Designing a minibinder against ribosomal protein L7ae

A phenylalanine projecting from a helix was the landmark of this site on the 50S ribosomal protein L7ae from Veillonellaceae, with methionine and isoleucine side chains nearby and charged residues around them. All structures and binding outcomes described here were predictions, with no measured affinities behind them.

Target sequence: MTLEDLKQSSAVVGMKETQRAVEKKMAQCVFVASDCDEEIIQFLNNICIQYGVPIISSFTKKEIGRACHIKVKASACAVIDFR

Starting minibinder, 94 residues: MKSLKEAFKEVRKKVKKEILEEYKDEYEEVYIMKEDGEVDVYLIDKNGDIKVLEIPAAKLFPNYGSEVSEEDVKEAKEKLKKYIERFIEYLKQQ

A model of the two together, with the target as the first chain:
């Protein structure tokens, strides 16, 4: 999944919002910033494995924020494919 | 003397090790995250249940300069560990 795919998707933004989306089984995919706190990356990797959610960690906070249509950096987001 | 970022990483590493050793019968994982002036402690028990303790970063490292002394590191470690221990004790009373 690419940044272009994220740009065209509905997503929740933020570490805690991403966590909740994964736990509620609403997340199709998670993006976590390569340049955020390593503890955040490790935590999100672990819960995504537990819940079987694909996770991508190759993009920066700036790139993720921009792809999620916000004016600020984002440490994480979850793609929502649920109506 | 060291940067705030380096000091926090040292404090986190020491506290995680100590908490996991002392509470290994209760918690399997501990994460200590820092973002936007907040330190969030995640405690994960053997059932996968998560409890979160939120601490303003300024309570561990006051807003003075960019340099952190070894004594500041020691104090921050003791404070963070104490906050976590009190939180665990609070959870046991529920």
């Amino acid at each position: 999944m690419t940044l272009e795919d994220l740009k065209q998707s509905s997503a929740v933004v933020g570490m805690k919002e991403t966590q909740r989306a994964v736990e509620k089984k609403m997340a199709q995919c998670v993006f976590v910033a390569s340049d955020c706190d390593e503890e955040i990356i490790q935590f999100l990797n672990n819960i995504c494995i537990q819940y079987g959610v694909p996770i991508i960690s190759s993009f920066t906070k700036k790139e993720i924020g921009r792809a999620c249509h916000i004016k600020v950096k984002a440490s994480a987001c979850a793609v929502i494919d649920f109506r | 003397m060291k940067s705030l970022k380096e000091a926090f990483k040292e404090v986190r590493k020491k506290v995680k090790k100590e908490i996991l050793e002392e509470y290994k019968d209760e918690y399997e994982e501990v994460y200590i995250m820092k973002e936007d002036g907040e330190v969030d402690v995640y405690l994960i028990d053997k059932n996968g249940d998560i409890k979160v303790l939120e601490i303003p970063a300024a309570k561990l490292f006051p807003n003075y300069g960019s340099e952190v002394s070894e004594e500041d590191v020691k104090e921050a470690k003791e404070k963070l560990k104490k906050y976590i221990e009190r939180f665990i004790e609070y959870l046991k009373q529920q």

In the starting model, that phenylalanine, target Phe43, lay against Tyr31, Met33, Tyr42 and Ile50 of the binder's three-stranded sheet. Binder Arg12 and Lys16 reached from the first helix to an acidic stretch of the target, Asp37 to Glu39, while binder Asp40 and Glu54 paired with the target's own Lys16. Each trial made replacements in the binder and was compared with the incumbent, the best design up to that point.

Trial 1 made the replacement Y31M, and the variant was expected to be a much weaker binder. On the first strand, Tyr31 had rested against target Gln42 and Phe43 and hydrogen-bonded to target Asn46. The methionine variant could not be placed reliably on the target, plausibly because it lacked both the ring and the hydroxyl that had served those contacts.

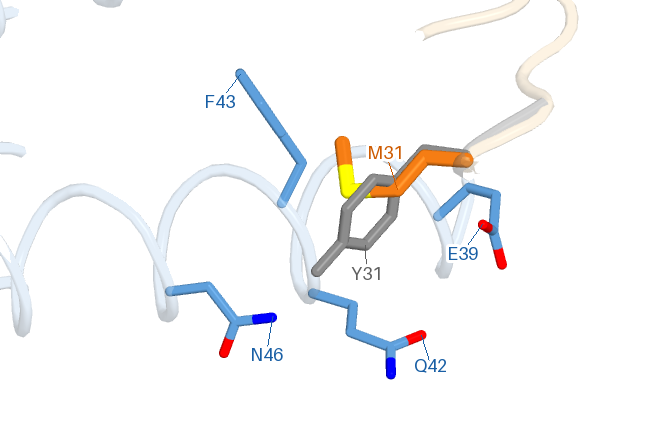
Y31M is overlaid on the earlier pose, with the old side chain in gray, the new one in orange and target Glu39, Gln42, Phe43 and Asn46 in blue. Throughout, dashed lines are the polar contacts of just the one model drawn; some don't hold up in repeat predictions, and the text doesn't count them.

E38D, in trial 2, left predicted binding about unchanged. Binder Glu38, on the second strand, had only grazed target Lys16, and the shorter aspartate made no lasting contact. Elsewhere, binder Tyr31 came against target Glu39 and binder Ile44 against target Phe43, without a net benefit, so the replacement was not kept.

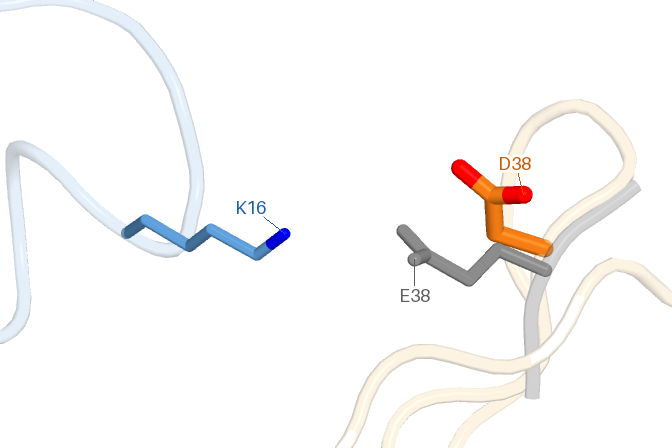
E38D is shown with target Lys16.

With K16L, trial 3 gave what was expected to be a far weaker binder. Binder Lys16 had lain along target Glu39 and formed a salt bridge with it. Leucine offers hydrocarbon but no positive charge, which may be why the variant found no dependable position against this acidic edge.

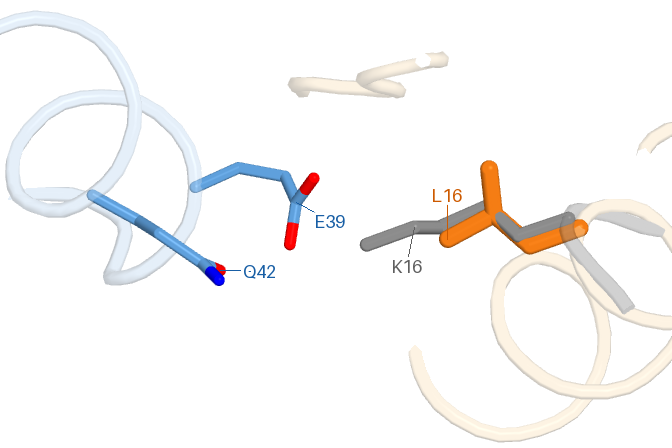
K16L is laid onto the earlier pose beside target Glu39 and Gln42.

Trial 4 tested M33K+I50Y, and much weaker binding was predicted. Binder Met33, on the first strand, had nestled among target Met15, Glu39, Ile40 and Phe43, while Ile50 met the same phenylalanine from the third strand. No convincing complex emerged for the variant. Placing a lysine charge in largely nonpolar surroundings was a likely cost, although its effect could not be separated from that of the tyrosine.

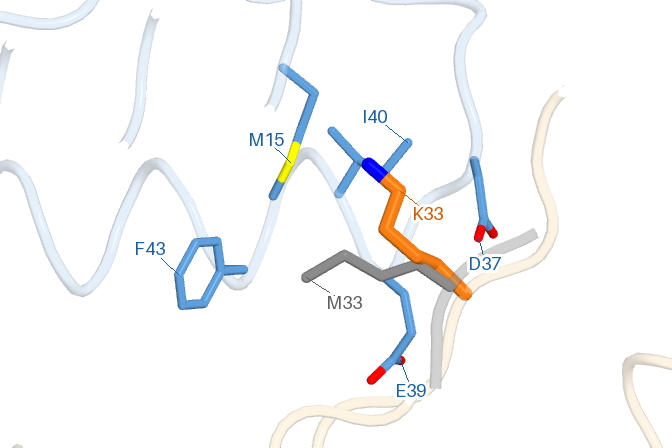
M33K is overlaid on the earlier pose among target Met15, Asp37, Glu39, Ile40 and Phe43.

The E35R+E54L variant of trial 5 was expected to be a far weaker binder. Binder Glu35, on the first strand, had touched target Ile40 and hydrogen-bonded to target Ser75, and Glu54, on the third, had paired with target Lys16. The new contacts were too uncertain to read. Reversing one negative charge and removing another probably suited the surroundings of that lysine poorly, but either replacement could have dominated.

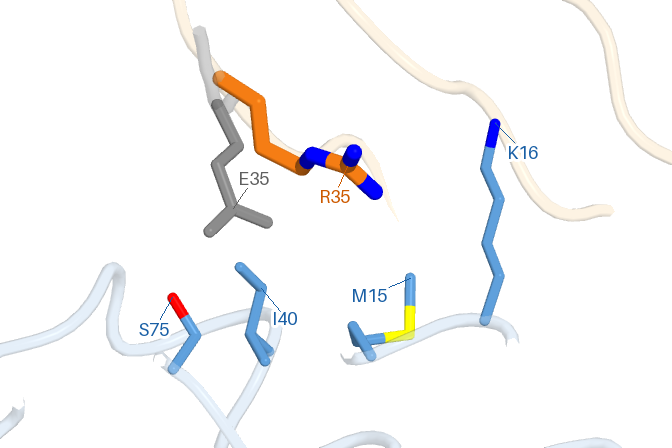
E35R is shown with target Met15, Lys16, Ile40 and Ser75.

Trial 6 introduced R12M, for which the expectation was a weaker binder. Binder Arg12 had formed salt bridges with target Asp37 and Glu38 and leaned on target Glu39. Methionine kept a long, flexible chain but gave up the charge, and the binder's placement became uncertain, suggesting that the ion pairs helped to locate it.

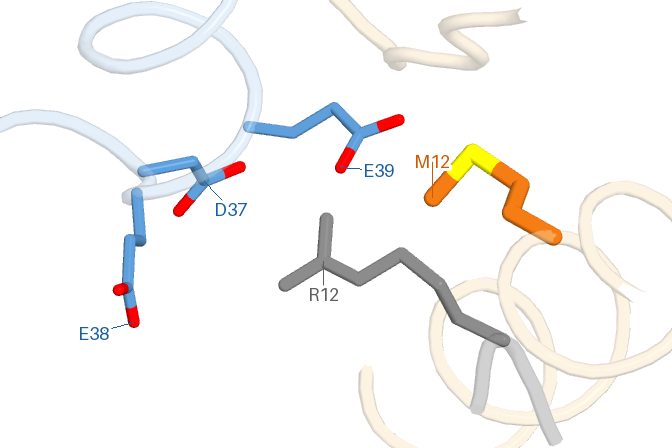
R12M is shown with target Asp37, Glu38 and Glu39.

After I50W in trial 7, the design was expected to bind about as well as the incumbent. The isoleucine had touched target Phe43, whereas the larger tryptophan lay against target Gln19 and Glu23, and binder Tyr42 lost its packing against Gln19. This looked like an even exchange of contacts, and isoleucine was retained.

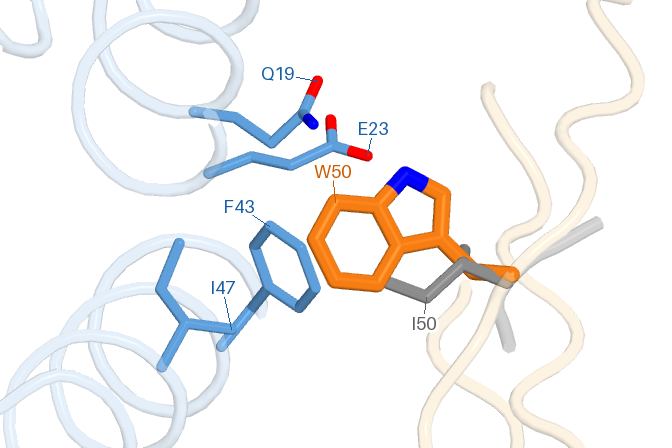
I50W appears with target Gln19, Glu23, Phe43 and Ile47.

Y31V followed in trial 8 and was predicted to weaken binding greatly. No trustworthy arrangement replaced the tyrosine's contacts with target Gln42, Phe43 and Asn46. Valine generally suits a strand, but it is short and has no hydroxyl. Taken with Y31M, the result suggested that hydrophobic character alone was not enough here.

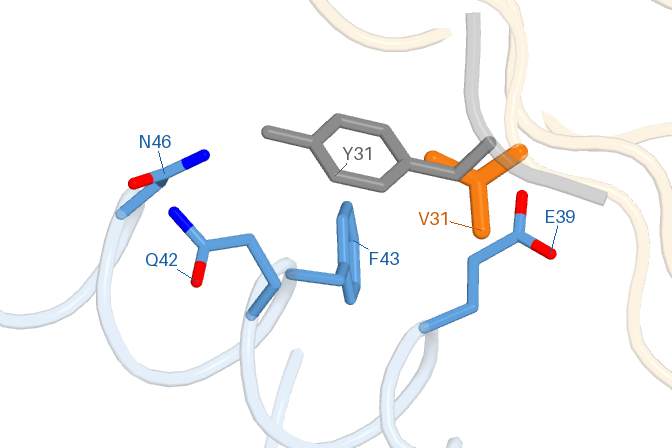
Y31V appears with target Glu39, Gln42, Phe43 and Asn46.

Trial 9, R12W+D40E, yielded a design expected to be a much weaker binder. Tryptophan removed the charge that had paired with target Asp37 and Glu38, while glutamate lengthened the second-strand acid that had paired with target Lys16. The variant had no well-defined binding mode. Loss of the arginine fitted the R12M result, but D40E was never tested alone.

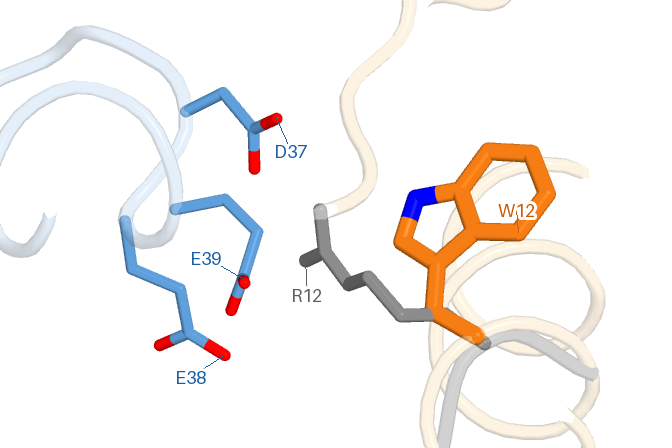
R12W is laid onto the earlier pose near target Asp37, Glu38 and Glu39.

For E35I+Y42D in trial 10, the prediction was a far weaker binder. Isoleucine could not supply the hydrogen bond from binder Glu35 to target Ser75. On the second strand, binder Tyr42 had covered target Met15, Gln19 and Phe43 and hydrogen-bonded to that glutamine, so a small, charged aspartate was probably a poor substitute. The modelled complex was unreliable, and the loss could not be assigned to either replacement.

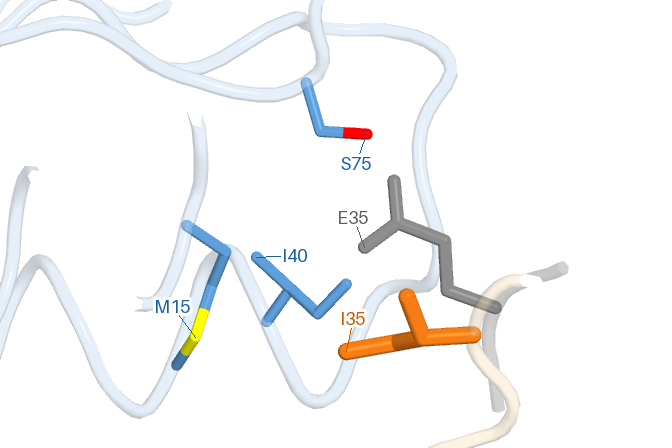
E35I is overlaid on the earlier pose with target Met15, Ile40 and Ser75.

Trial 11 made E35D, and the variant was expected to be a stronger binder. Aspartate preserved both the contact with target Ile40 and the hydrogen bond to target Ser75. Meanwhile, target Glu39 gained a salt bridge from binder Arg12 and packing from binder Tyr31. The shorter acid may have let the binder settle more favorably against the acidic stretch. This design became the incumbent.

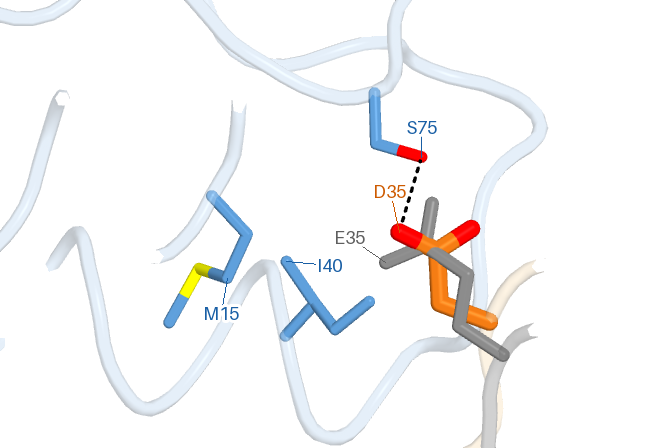
E35D is shown with target Met15, Ile40 and Ser75.

Adding R12F in trial 12 was predicted to make a much weaker binder. In the incumbent, Arg12 had salt bridges to target Asp37, Glu38 and Glu39, none of which a phenyl ring can form. The variant could not be positioned with any certainty, again pointing to a need for positive charge there.

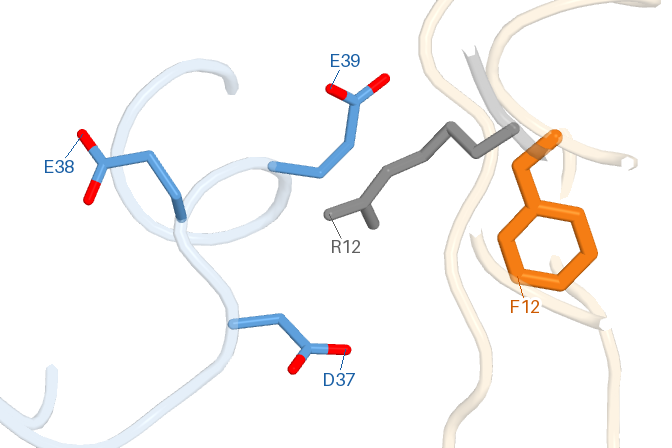
R12F appears with target Asp37, Glu38 and Glu39.

V73I, in trial 13, made no appreciable difference to expected binding. This position on the binder's second helix had no persistent contact with the target as either valine or isoleucine, consistent with a conservative change away from the interface. It was not carried forward.

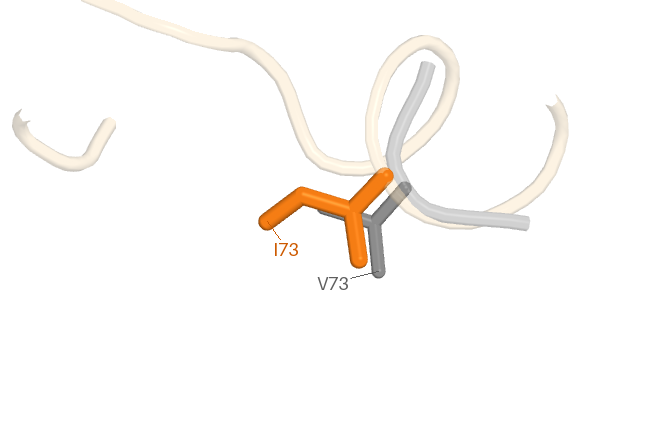
V73I is shown with no target residue close enough to be drawn.

Trial 14 combined R12I+D35I, and a far weaker binder was expected. The isoleucines removed the groups through which binder Arg12 had paired with the target's acidic stretch and binder Asp35 had bonded to target Ser75. No credible placement remained. The single replacements at position 12 suggested that losing arginine could have sufficed, leaving the cost of D35I unknown.

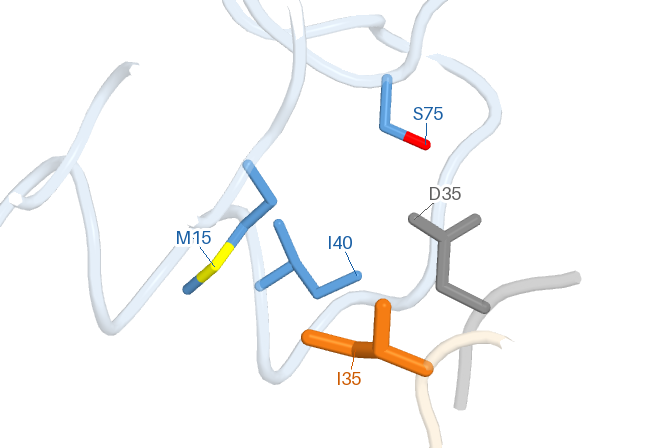
D35I appears with target Met15, Ile40 and Ser75.

With E29S+V52P, the design in trial 15 was expected to be a much stronger binder. Contacts at the replaced positions did not explain this: residue 29, on the first strand, only brushed target Asn46 before and after, and residue 52, on the third, never held a steady contact. Elsewhere, binder Tyr31 gained packing against target Asn46, the backbone of binder Gly48 hydrogen-bonded to target Gln50, and binder Ile50 met target Ile47. Binder Lys34 lost its backbone hydrogen bond to target Asp37, and binder Asp35 let go of target Ile40 and Ser75.

Proline restricts the backbone and serine removes a negative charge, so the pair may have reshaped or shifted the sheet toward the farther part of the helix bearing target Phe43. Neither replacement could be credited alone, and both passed into the new incumbent.

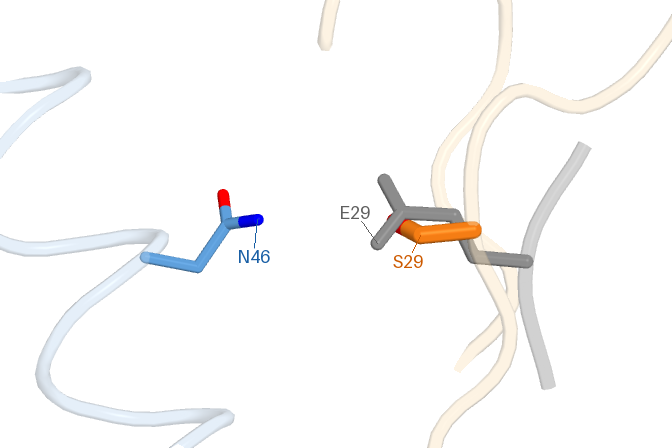
E29S is shown with target Asn46.

Trial 16 tested I50V+A57L, which was expected to give a weaker binder. Binder Ile50 had rested on target Ile47, but the smaller valine only skimmed target Gln19 and Glu23. Binder position 57, in a loop, had no stable target contact in either form. Also lost were the packing of binder Tyr31 on target Asn46, the bond from binder Gly48 to target Gln50, and a salt bridge from binder Glu38 to target Lys16. The earlier contacts of binder Lys34 and Asp35 returned, as though the sheet had slipped back. The valine was a plausible but unisolated cause, and the incumbent stayed.

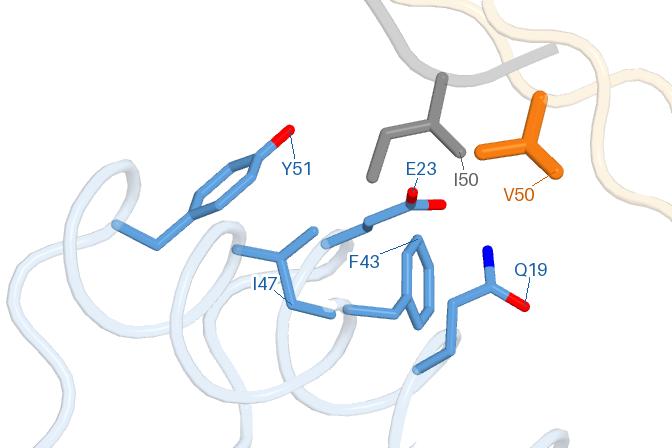
I50V appears with target Gln19, Glu23, Phe43, Ile47 and Tyr51.

The best design overall was that of trial 15, carrying E29S+E35D+V52P. It was expected to be a much stronger binder than the starting design, and its interface was modelled with confidence.

Final sequence: MKSLKEAFKEVRKKVKKEILEEYKDEYESVYIMKDDGEVDVYLIDKNGDIKPLEIPAAKLFPNYGSEVSEEDVKEAKEKLKKYIERFIEYLKQQ

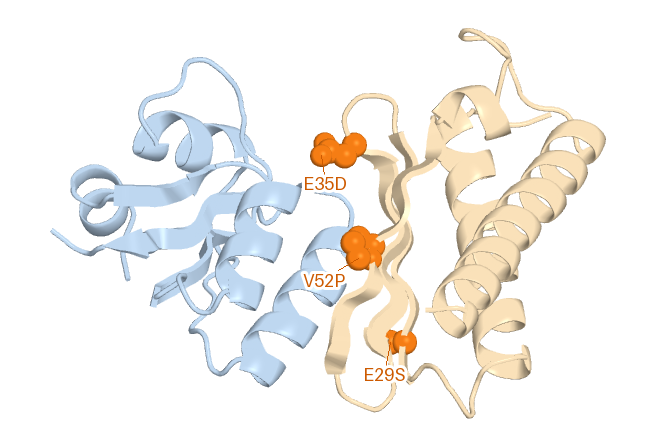
The whole final complex is shown with the target in pale blue, the binder in pale orange and the side chains changed by E29S+E35D+V52P as orange spheres.

The predictions favored a sheet that covered target Phe43 and Met15 with aromatic and nonpolar side chains. Tyrosine at binder position 31 had the most direct support, offering a ring for packing and a hydroxyl for hydrogen bonding, while binder Met33 and Tyr42 were tested only in paired replacements. The best model also extended along the target helix, with binder Ile50 on target Ile47 and a backbone bond from binder Gly48 to target Gln50, and it kept another from binder Ile32 to target Glu39. Serine at 29 with proline at 52 was favored as a pair, and aspartate was preferred to glutamate at 35, although none of these held the target closely in the end.

Around that core, the predictions favored complementary charges: binder Arg12 and Lys16 facing target Asp37 and Glu39, and binder Glu38, Asp40 and Glu54 around target Lys16. They argued against hydrophobic replacements of those basic residues and against giving up the tyrosine at 31. More tentatively, they disfavored charged side chains at binder positions 33 and 42, loss of the acid at 54, and a smaller side chain at 50.